Engineer: The surface this nanobody covers on a Streptomyces acyltransferase is mostly helical, with loops alongside.

The target sequence is: MPSTEAPLRLTVAALMHLTGERQADLAAGLGLNQTQISRKQAGTTAWSLSDVDRLSAHYGIPVGDLLVGVKGAPGVVSCCPRRRFFLERDHER

The starting binder is: QLQLVESGGGLVQAGGSMRLSCAASRNIGTYLVGWHRQAPGKQRELVAKILGGSTNYADSVKGRFTISRDNTKNTVYLQMNSLKVEDTAVYYCAALDILYEEDYWGQGTQVTVSS

Structure prediction before any mutation:
């Protein structure tokens, strides 16, 4: 497999965008602190397998779906930047 | 296909409480579910949303409204307390399948807050 260090970071960023969570909010949900989230999202510390389990429990999304996120064509990329579905109003450009 | 049916709307006095329900025809535990509202002459706006254990609210309803879900009943709730006349709107339940970017909407339920 090609390197996958970035895909989970992108998936987490997209999920936080969808939910409106800040890093401190996600940290609380995962039983981590904000500094740990910041380092994981900056790529200076890896998201561990136990972290993926915590993400799965937090979002209610199976581990397999989390790991396929950016690799899955329908996924996270299309949902967040252009769909304002759950933000303020429904408008497509 | 997924069907969403809202219920619980009606007339309520200002300061009162009301709970809306959004019943889904199948499991939506992995969906991003939200309540939106549209007052006459206004744009539809997001009120609250839930994905797993994560919830978020519009500033205008924080502290007064609570979104929750019961996955055993495939139902999402919006508990609305301390209602104001400004909360009068048609309330819509919406669910997004984040993996396939398919969204589903209910028919809406009217909430009217009288002073």
């Amino acid at each position: 497999m090609p390197s996958t260090e970035a895909p989970l970071r992108l998936t987490v960023a997209a999920l936080m965008h969808l939910t409106g969570e800040r890093q401190a909010d996600l940290a609380a949900g995962l039983g981590l602190n904000q500094t740990q989230i910041s380092r994981k999202q900056a790529g200076t510390t890896a998201w561990s397998l136990s972290d993926v389990d915590r993400l799965s429990a937090h979002y209610g999304i199976p581990v397999g779906d989390l790991l396929v996120g950016v690799k899955g064509a329908p996924g996270v990329v299309s949902c967040c930047p252009r769909r304002r579905f759950f933000l303020e109003r429904d408008h497509e450009r | 296909q997924l069907q969403l049916v809202e219920s619980g709307g009606g007339l309520v006095q200002a300061g009162g409480s009301m709970r809306l329900s959004c019943a889904a025809s199948r499991n939506i535990g992995t969906y991003l579910v939200g309540w939106h509202r549209q007052a006459p002459g206004k744009q539809r706006e997001l009120v609250a949303k839930i994905l797993g254990g994560s919830t978020n609210y519009a500033d205008s309803v924080k502290g007064r409204f609570t979104i929750s879900r019961d996955n055993t009943k495939n139902t999402v709730y919006l508990q609305m307390n301390s209602l104001k006349v400004e909360d009068t709107a048609v309330y819509y339940c919406a669910a997004l399948d984040i993996l396939y970017e398919e969204d589903y909407w209910g028919q809406g339920t009217q909430v009217t807050v009288s002073s």

How do they meet?

Analyst: Nothing here is measured: structures and outcomes alike are computed predictions. Numbering runs sequentially along each chain, not by an antibody scheme. The binder's CDR2 loop lies against target T19 to E21, H58 and Y59, while CDR3 reaches target L18, I61, D65, C79 and R83. Residues from all three CDRs and the framework gather around target F86. Each trial is compared with the best design so far, the parent.

Engineer: The first trial is K49T in CDR2. The lysine hydrogen-bonds to the backbone of target L18 and F86 and rests against T19 and F86. Does the mutation tighten or loosen the modelled complex?

Analyst: It loosens it, and the model cannot place the binder confidently. Threonine is probably too short to reach those backbone groups.

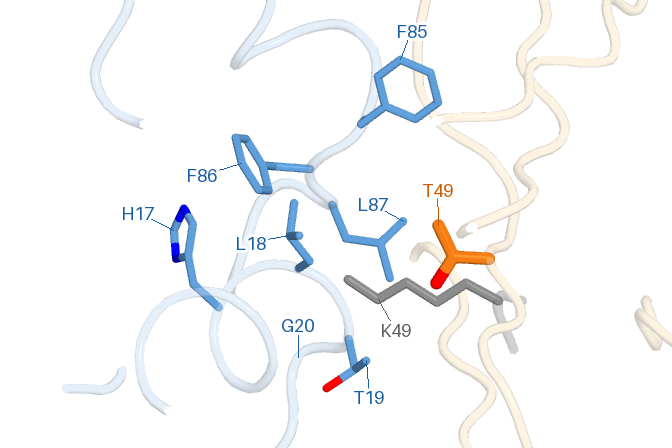
K49T near target L18, T19 and F86, with the old side chain gray, the new one orange and target residues blue. Each close-up shows one of several predicted models, with close polar atoms joined by dashes; the discussion ignores those that don't recur across predictions.

Engineer: Binder L99, in CDR3, lies against target D65. Is L99H an upgrade?

Analyst: No, a predicted downgrade, with no reliable pose. A rigid, polar ring may fit this spot less well than leucine, even beside an aspartate.

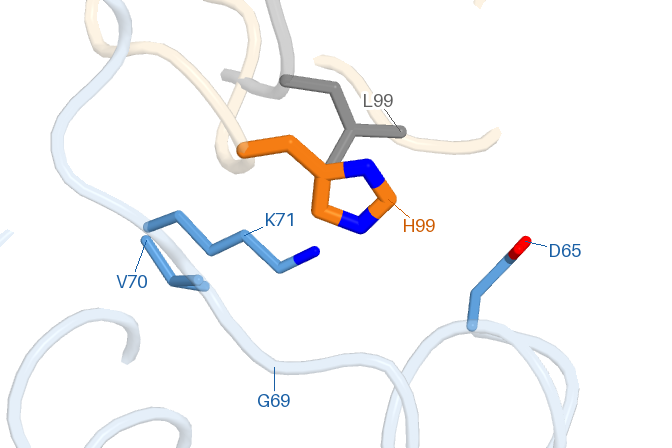
L99H with target D65, V70 and K71.

Engineer: Binder N56, in CDR2, hydrogen-bonds to the backbone of target T19 and G20. Could you check whether N56M gives the target a stronger partner than the parent?

Analyst: It gives an equivalent one in the prediction, so the parent stays. Methionine leans on target G20, and the salt bridge from binder D103 to target R83 disappears. The packing may offset the lost polar contacts, or they may contribute little.

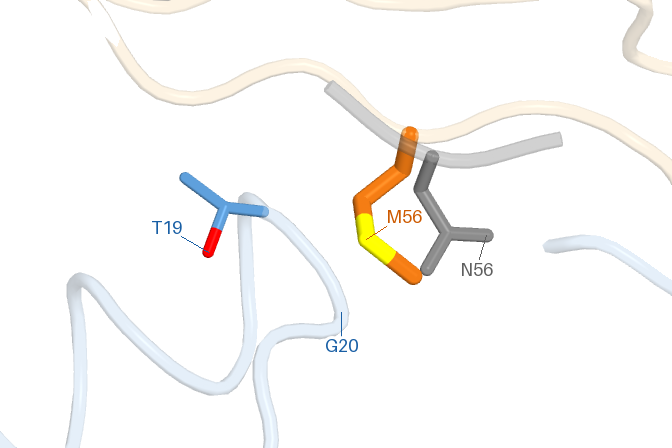
N56M with target T19 and G20.

Engineer: Binder L32, in CDR1, touches target L18 and F86, while L51, in CDR2, touches target T19 and Y59. Is the L32I+L51F variant a stronger binder?

Analyst: No, it is predicted to be far weaker, and no trustworthy arrangement emerges. Altered branching or a larger ring could spoil a close fit, but the two effects cannot be separated.

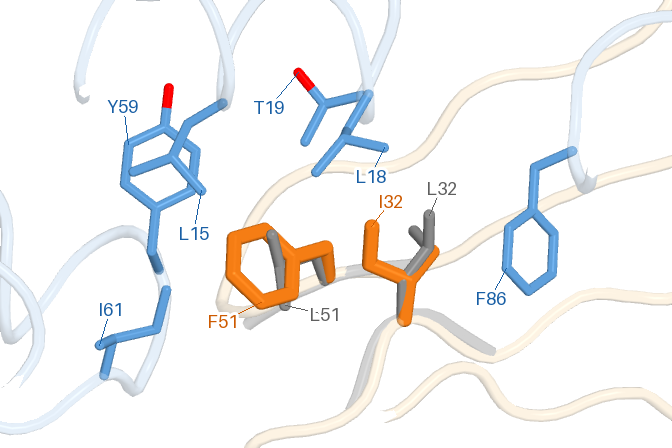
L32I+L51F laid onto the parent's pose, with target L18, T19, Y59 and F86.

Engineer: Binder I98, in CDR3, sits against target L18 and I61. Does I98V tighten or loosen the modelled complex?

Analyst: It tightens it, and I98V is carried forward. Valine keeps target L18 but gives up I61. Binder H36 also loses its hydrogen bond to the target F85 backbone, and binder D103 its salt bridge to target R83. These losses do not explain the gain.

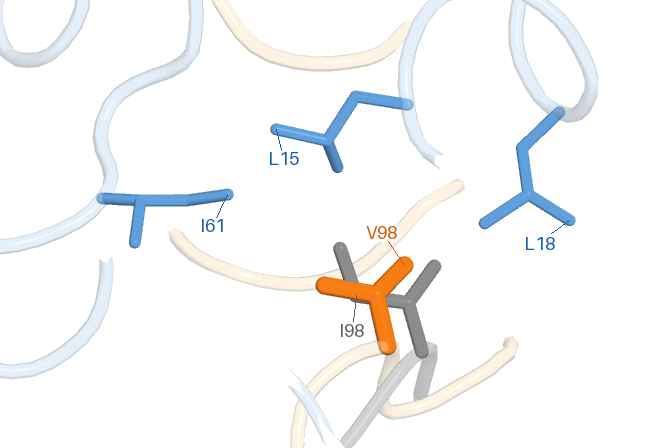
I98V with target L15, L18 and I61.

Engineer: In this parent's CDR3, L96 rests on target F86, and E101 grazes target V77 and C80. Is L96R+E101T an upgrade?

Analyst: No, a computed downgrade. The binder shifts: its arginine only brushes target L18, its threonine skims target G72 and V76, and its framework W105 leaves target F85. Lost packing on the target's phenylalanines is a plausible cause, though neither mutation can be singled out here.

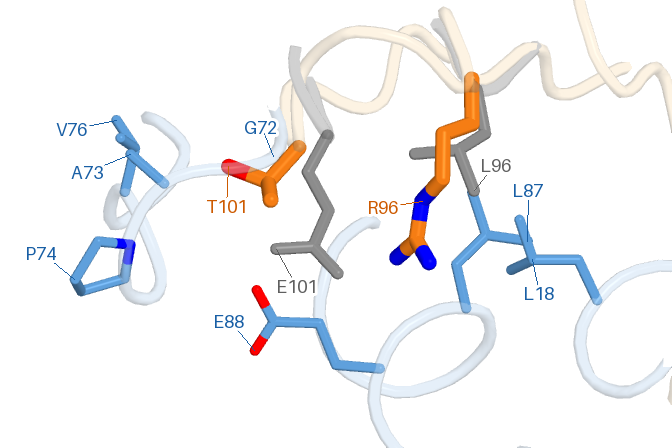
L96R+E101T, with the parent laid onto the new pose, near target L18, G72 and V76.

Engineer: L96D+E102D replaces that same leucine on target F86, plus a CDR3 glutamate with no lasting target contact. Does it give the target a stronger partner?

Analyst: No, a weaker one by prediction, without a dependable pose. I suspect the cost of putting a carboxylate against an aromatic ring, although E102D may contribute.

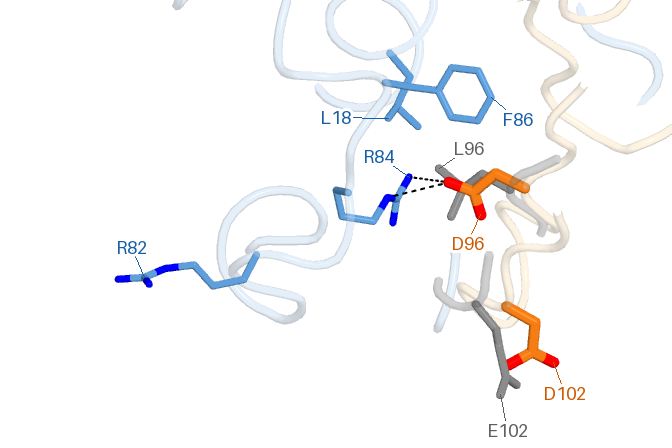
L96D+E102D with target L18, R82, R84 and F86.

Engineer: Back to binder L99, which contacts target D65. Is the L99E variant a stronger binder?

Analyst: No, it is expected to bind far more weakly, and its placement is uncertain. Glutamate would probably repel D65. Since histidine also fares worse, a nonpolar side chain seems to suit this position.

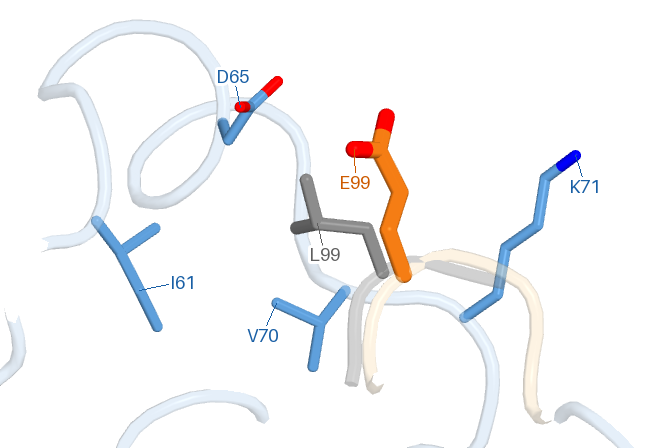
L99E laid onto the parent's pose, with target I61, D65, V70 and K71.

Engineer: Binder T30, in CDR1, lightly touches target G60 and P62, and binder L96 covers target F86. Does T30G+L96D tighten or loosen the modelled complex?

Analyst: It loosens it greatly, leaving no convincing pose. Glycine may make CDR1 more flexible, while aspartate removes a hydrophobic contact. Both pairs containing L96D do poorly, which casts suspicion on it without isolating it.

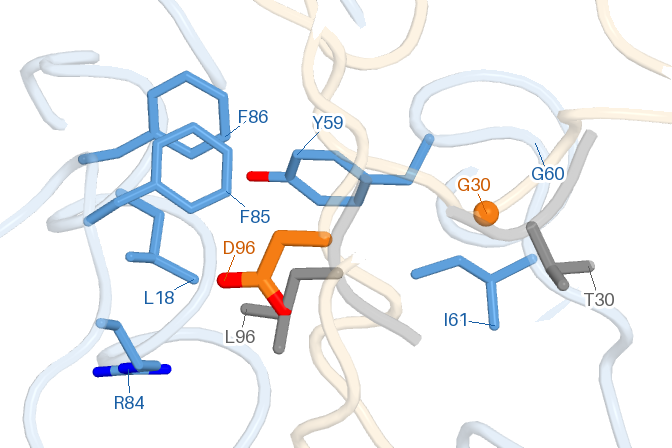
T30G+L96D with target L18, G60, F85 and F86.

Engineer: Is L96R alone, replacing the leucine against target F86, an upgrade?

Analyst: No, a predicted downgrade. Arginine lies along target F85 and F86, and binder H36 regains its hydrogen bond to the F85 backbone. The added contacts apparently do not repay the cost of a long, charged side chain in a hydrophobic site.

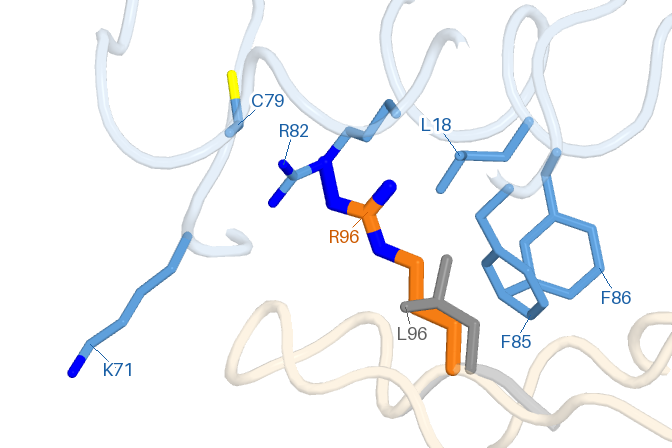
L96R with target R82, F85 and F86.

Engineer: Binder N56 now hydrogen-bonds to the backbone of target T19. Could you check whether N56D makes a stronger partner?

Analyst: It makes a weaker one in the model. The aspartate sits close to target E88, so repulsion is the likely reason. That fits with uncharged methionine being tolerated.

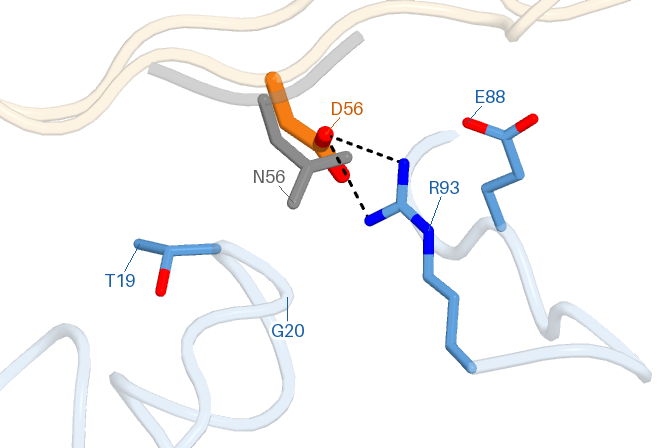
N56D with target T19, G20 and E88.

Engineer: Binder G53, in CDR2, shares a backbone-to-backbone hydrogen bond with target H58, and binder E101 just reaches target V77 and C80. Is the G53R+E101D variant a stronger binder?

Analyst: Yes, far stronger by prediction, and it becomes the parent. Arginine keeps the H58 bond, settles against target A57 and hydrogen-bonds to its backbone. The shorter aspartate lies against target R82 and forms a salt bridge with it. Either new anchor, or both, could account for the gain.

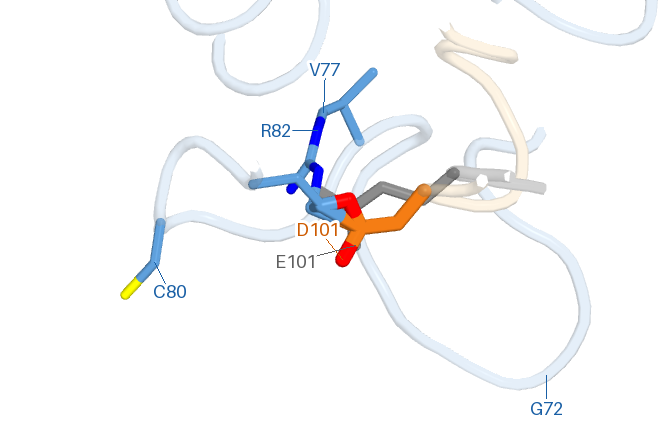
E101D with target V77, C80 and R82.

Engineer: In this new parent, binder L96 still meets target F86. Does L96R tighten or loosen the modelled complex here?

Analyst: It loosens it. Arginine makes only a glancing contact with target L18 and no longer covers F86. The preference for leucine seems to hold across both backgrounds.

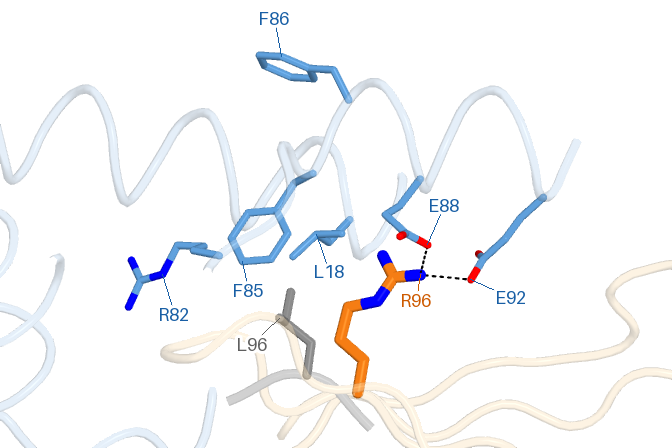
L96R with target L18, R82, F85 and F86.

Engineer: N56L replaces the binder asparagine bonded to the backbone of target T19. Is it an upgrade?

Analyst: No, more of a sidegrade in the prediction, so asparagine stays. Leucine rests on target G20, as methionine does. The hydrogen bond appears dispensable when an uncharged side chain can pack there instead.

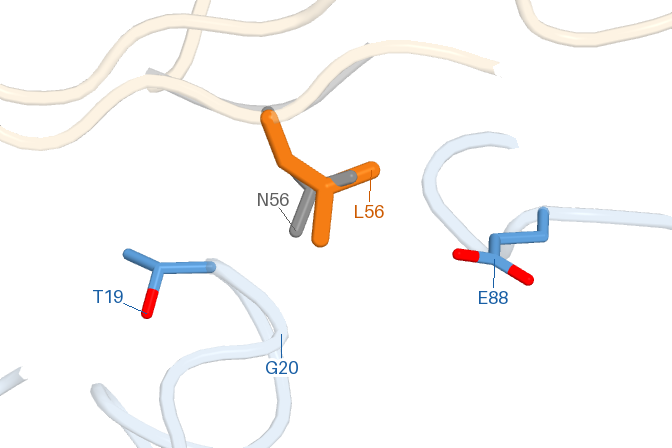
N56L with target T19, G20 and E88.

Engineer: Binder L51 contacts target T19 and Y59, and Y100, in CDR3, leans on target K71. Does L51F+Y100R give the target a stronger partner?

Analyst: No, a far weaker one as computed. Phenylalanine keeps both contacts and adds target L15 and I61, while arginine finds no stable contact. The ring may crowd its site, or trading tyrosine for a positive charge near target K71 may be costly. Both pairs containing L51F fare badly, but neither isolates it.

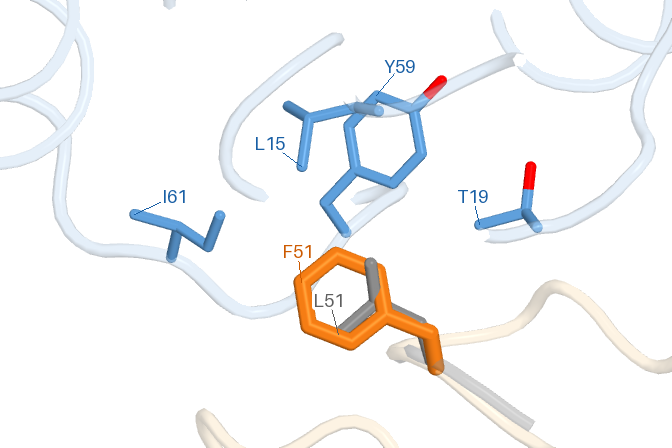
L51F with target L15, T19, Y59 and I61.

Engineer: L51N+A95W changes that leucine on target T19 and Y59, along with a CDR3 alanine that grazes target F86. Is this variant a stronger binder?

Analyst: No, its predicted binding is far weaker, with no settled pose. Asparagine gives up hydrophobic surface, and tryptophan may not fit in an alanine's space. Either could be responsible.

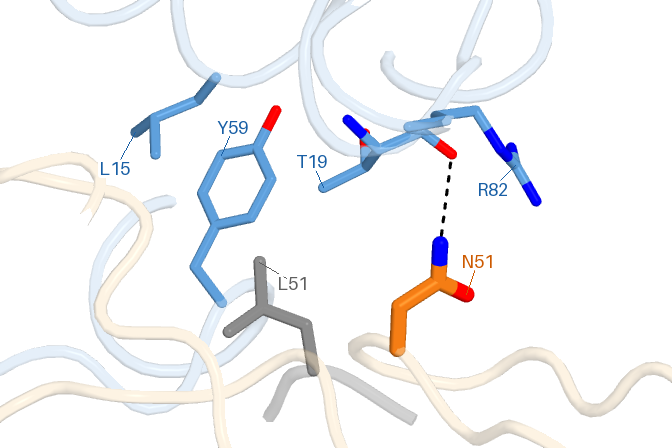
L51N with target L15, T19 and Y59.

Engineer: Binder D103, in CDR3, has no consistent target contact in this parent. Does D103I tighten or loosen the modelled complex?

Analyst: It tightens it, and the mutation is kept. Isoleucine nestles against target R82, F85 and F86. Binder L96 now also touches R82, and binder D101 gains a hydrogen bond to its backbone, while binder N56 loses its bond to target T19. Replacing an unpaired charge probably extends the hydrophobic cover over the two phenylalanines.

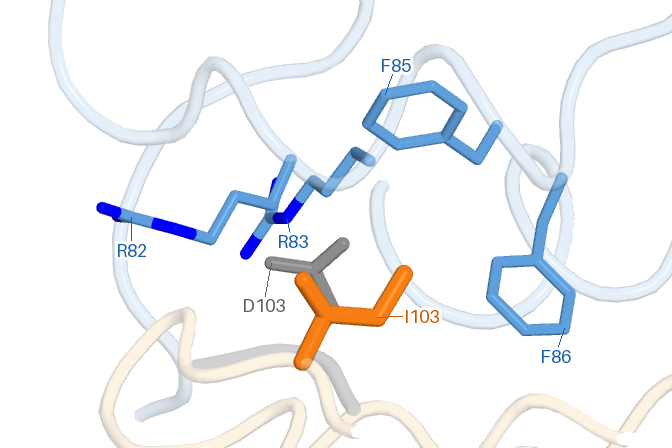
D103I with target R82, R83, F85 and F86.

Engineer: Binder L32 sits against target L18 and F86. Is L32F an upgrade?

Analyst: No, a large predicted downgrade, and the binder cannot be placed with confidence. The space beside those target residues is probably too tight for an aromatic ring.

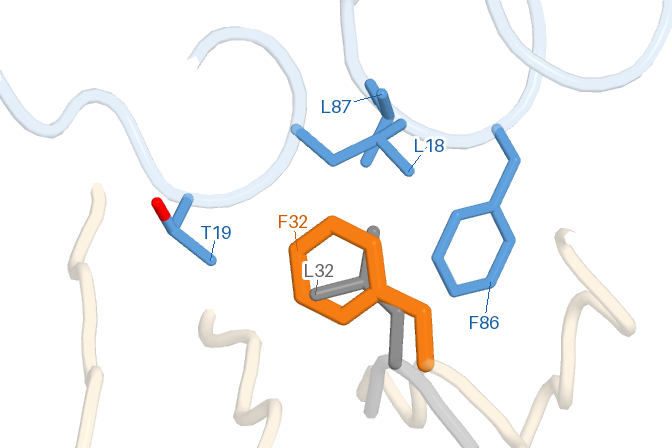
L32F with target L18, T19, F86 and L87.

Engineer: Binder L96 now touches target R82, R83 and F86. Could you check whether L96W makes a stronger partner?

Analyst: It makes a weaker one by prediction. Tryptophan keeps R83 and F86 and reaches target L18, but leaves R82. Binder D101 also loses its packing on R82 and its hydrogen bond to that residue's backbone. Hydrophobicity alone seems insufficient, as the bulk probably disturbs neighbouring contacts.

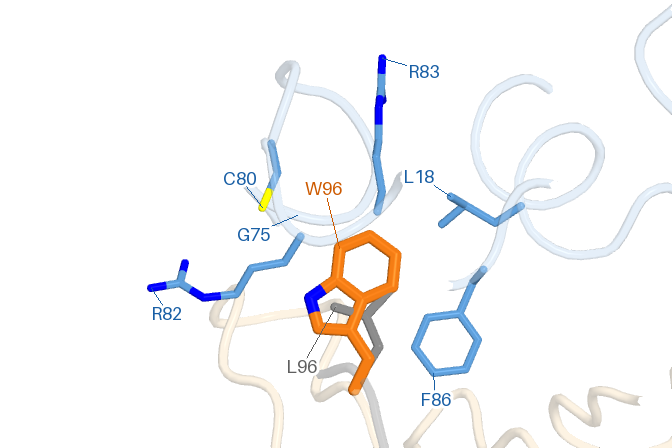
L96W with target L18, R82, R83 and F86.

Engineer: Which design comes out best overall?

Analyst: The one carrying G53R+I98V+E101D+D103I. It is predicted to bind far better than the starting design, and its interface is modelled with confidence.

Its sequence is: QLQLVESGGGLVQAGGSMRLSCAASRNIGTYLVGWHRQAPGKQRELVAKILGRSTNYADSVKGRFTISRDNTKNTVYLQMNSLKVEDTAVYYCAALDVLYDEIYWGQGTQVTVSS

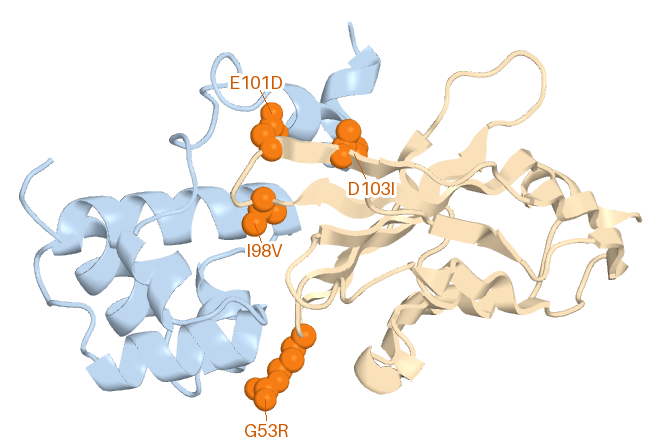
The whole final complex, with the target pale blue, the binder pale orange and the side chains that differ from the start as orange spheres.

Engineer: What does this target want from a binder?

Analyst: The predictions favor a close, largely hydrophobic fit around target F85, F86 and L18. Binder L32, H36, L46, A94, L96, I103 and W105 surround the phenylalanines, and V98 meets target L18. Aliphatic side chains of suitable size do best among those tried: leucine at 32 and 96, valine at 98 and isoleucine at 103. Binder K49 seems to need its reach to the target backbone.

Around that core, they favor keeping binder L51 on target T19 and Y59, binder L99 on target D65, and the CDR2 backbone bonded to target H58 and Y59. Binder R53 and D101, engaging target A57 and R82 respectively, are supported as a pair. Binder position 56 accepts asparagine, methionine or leucine.

They disfavor acidic side chains at binder 56 and 99, near target E88 and D65, as well as histidine at binder 99, charge at 96 and aromatic bulk at 32 or 96. In these models, a side chain that fits its space is a better bet than one that simply touches more of the target.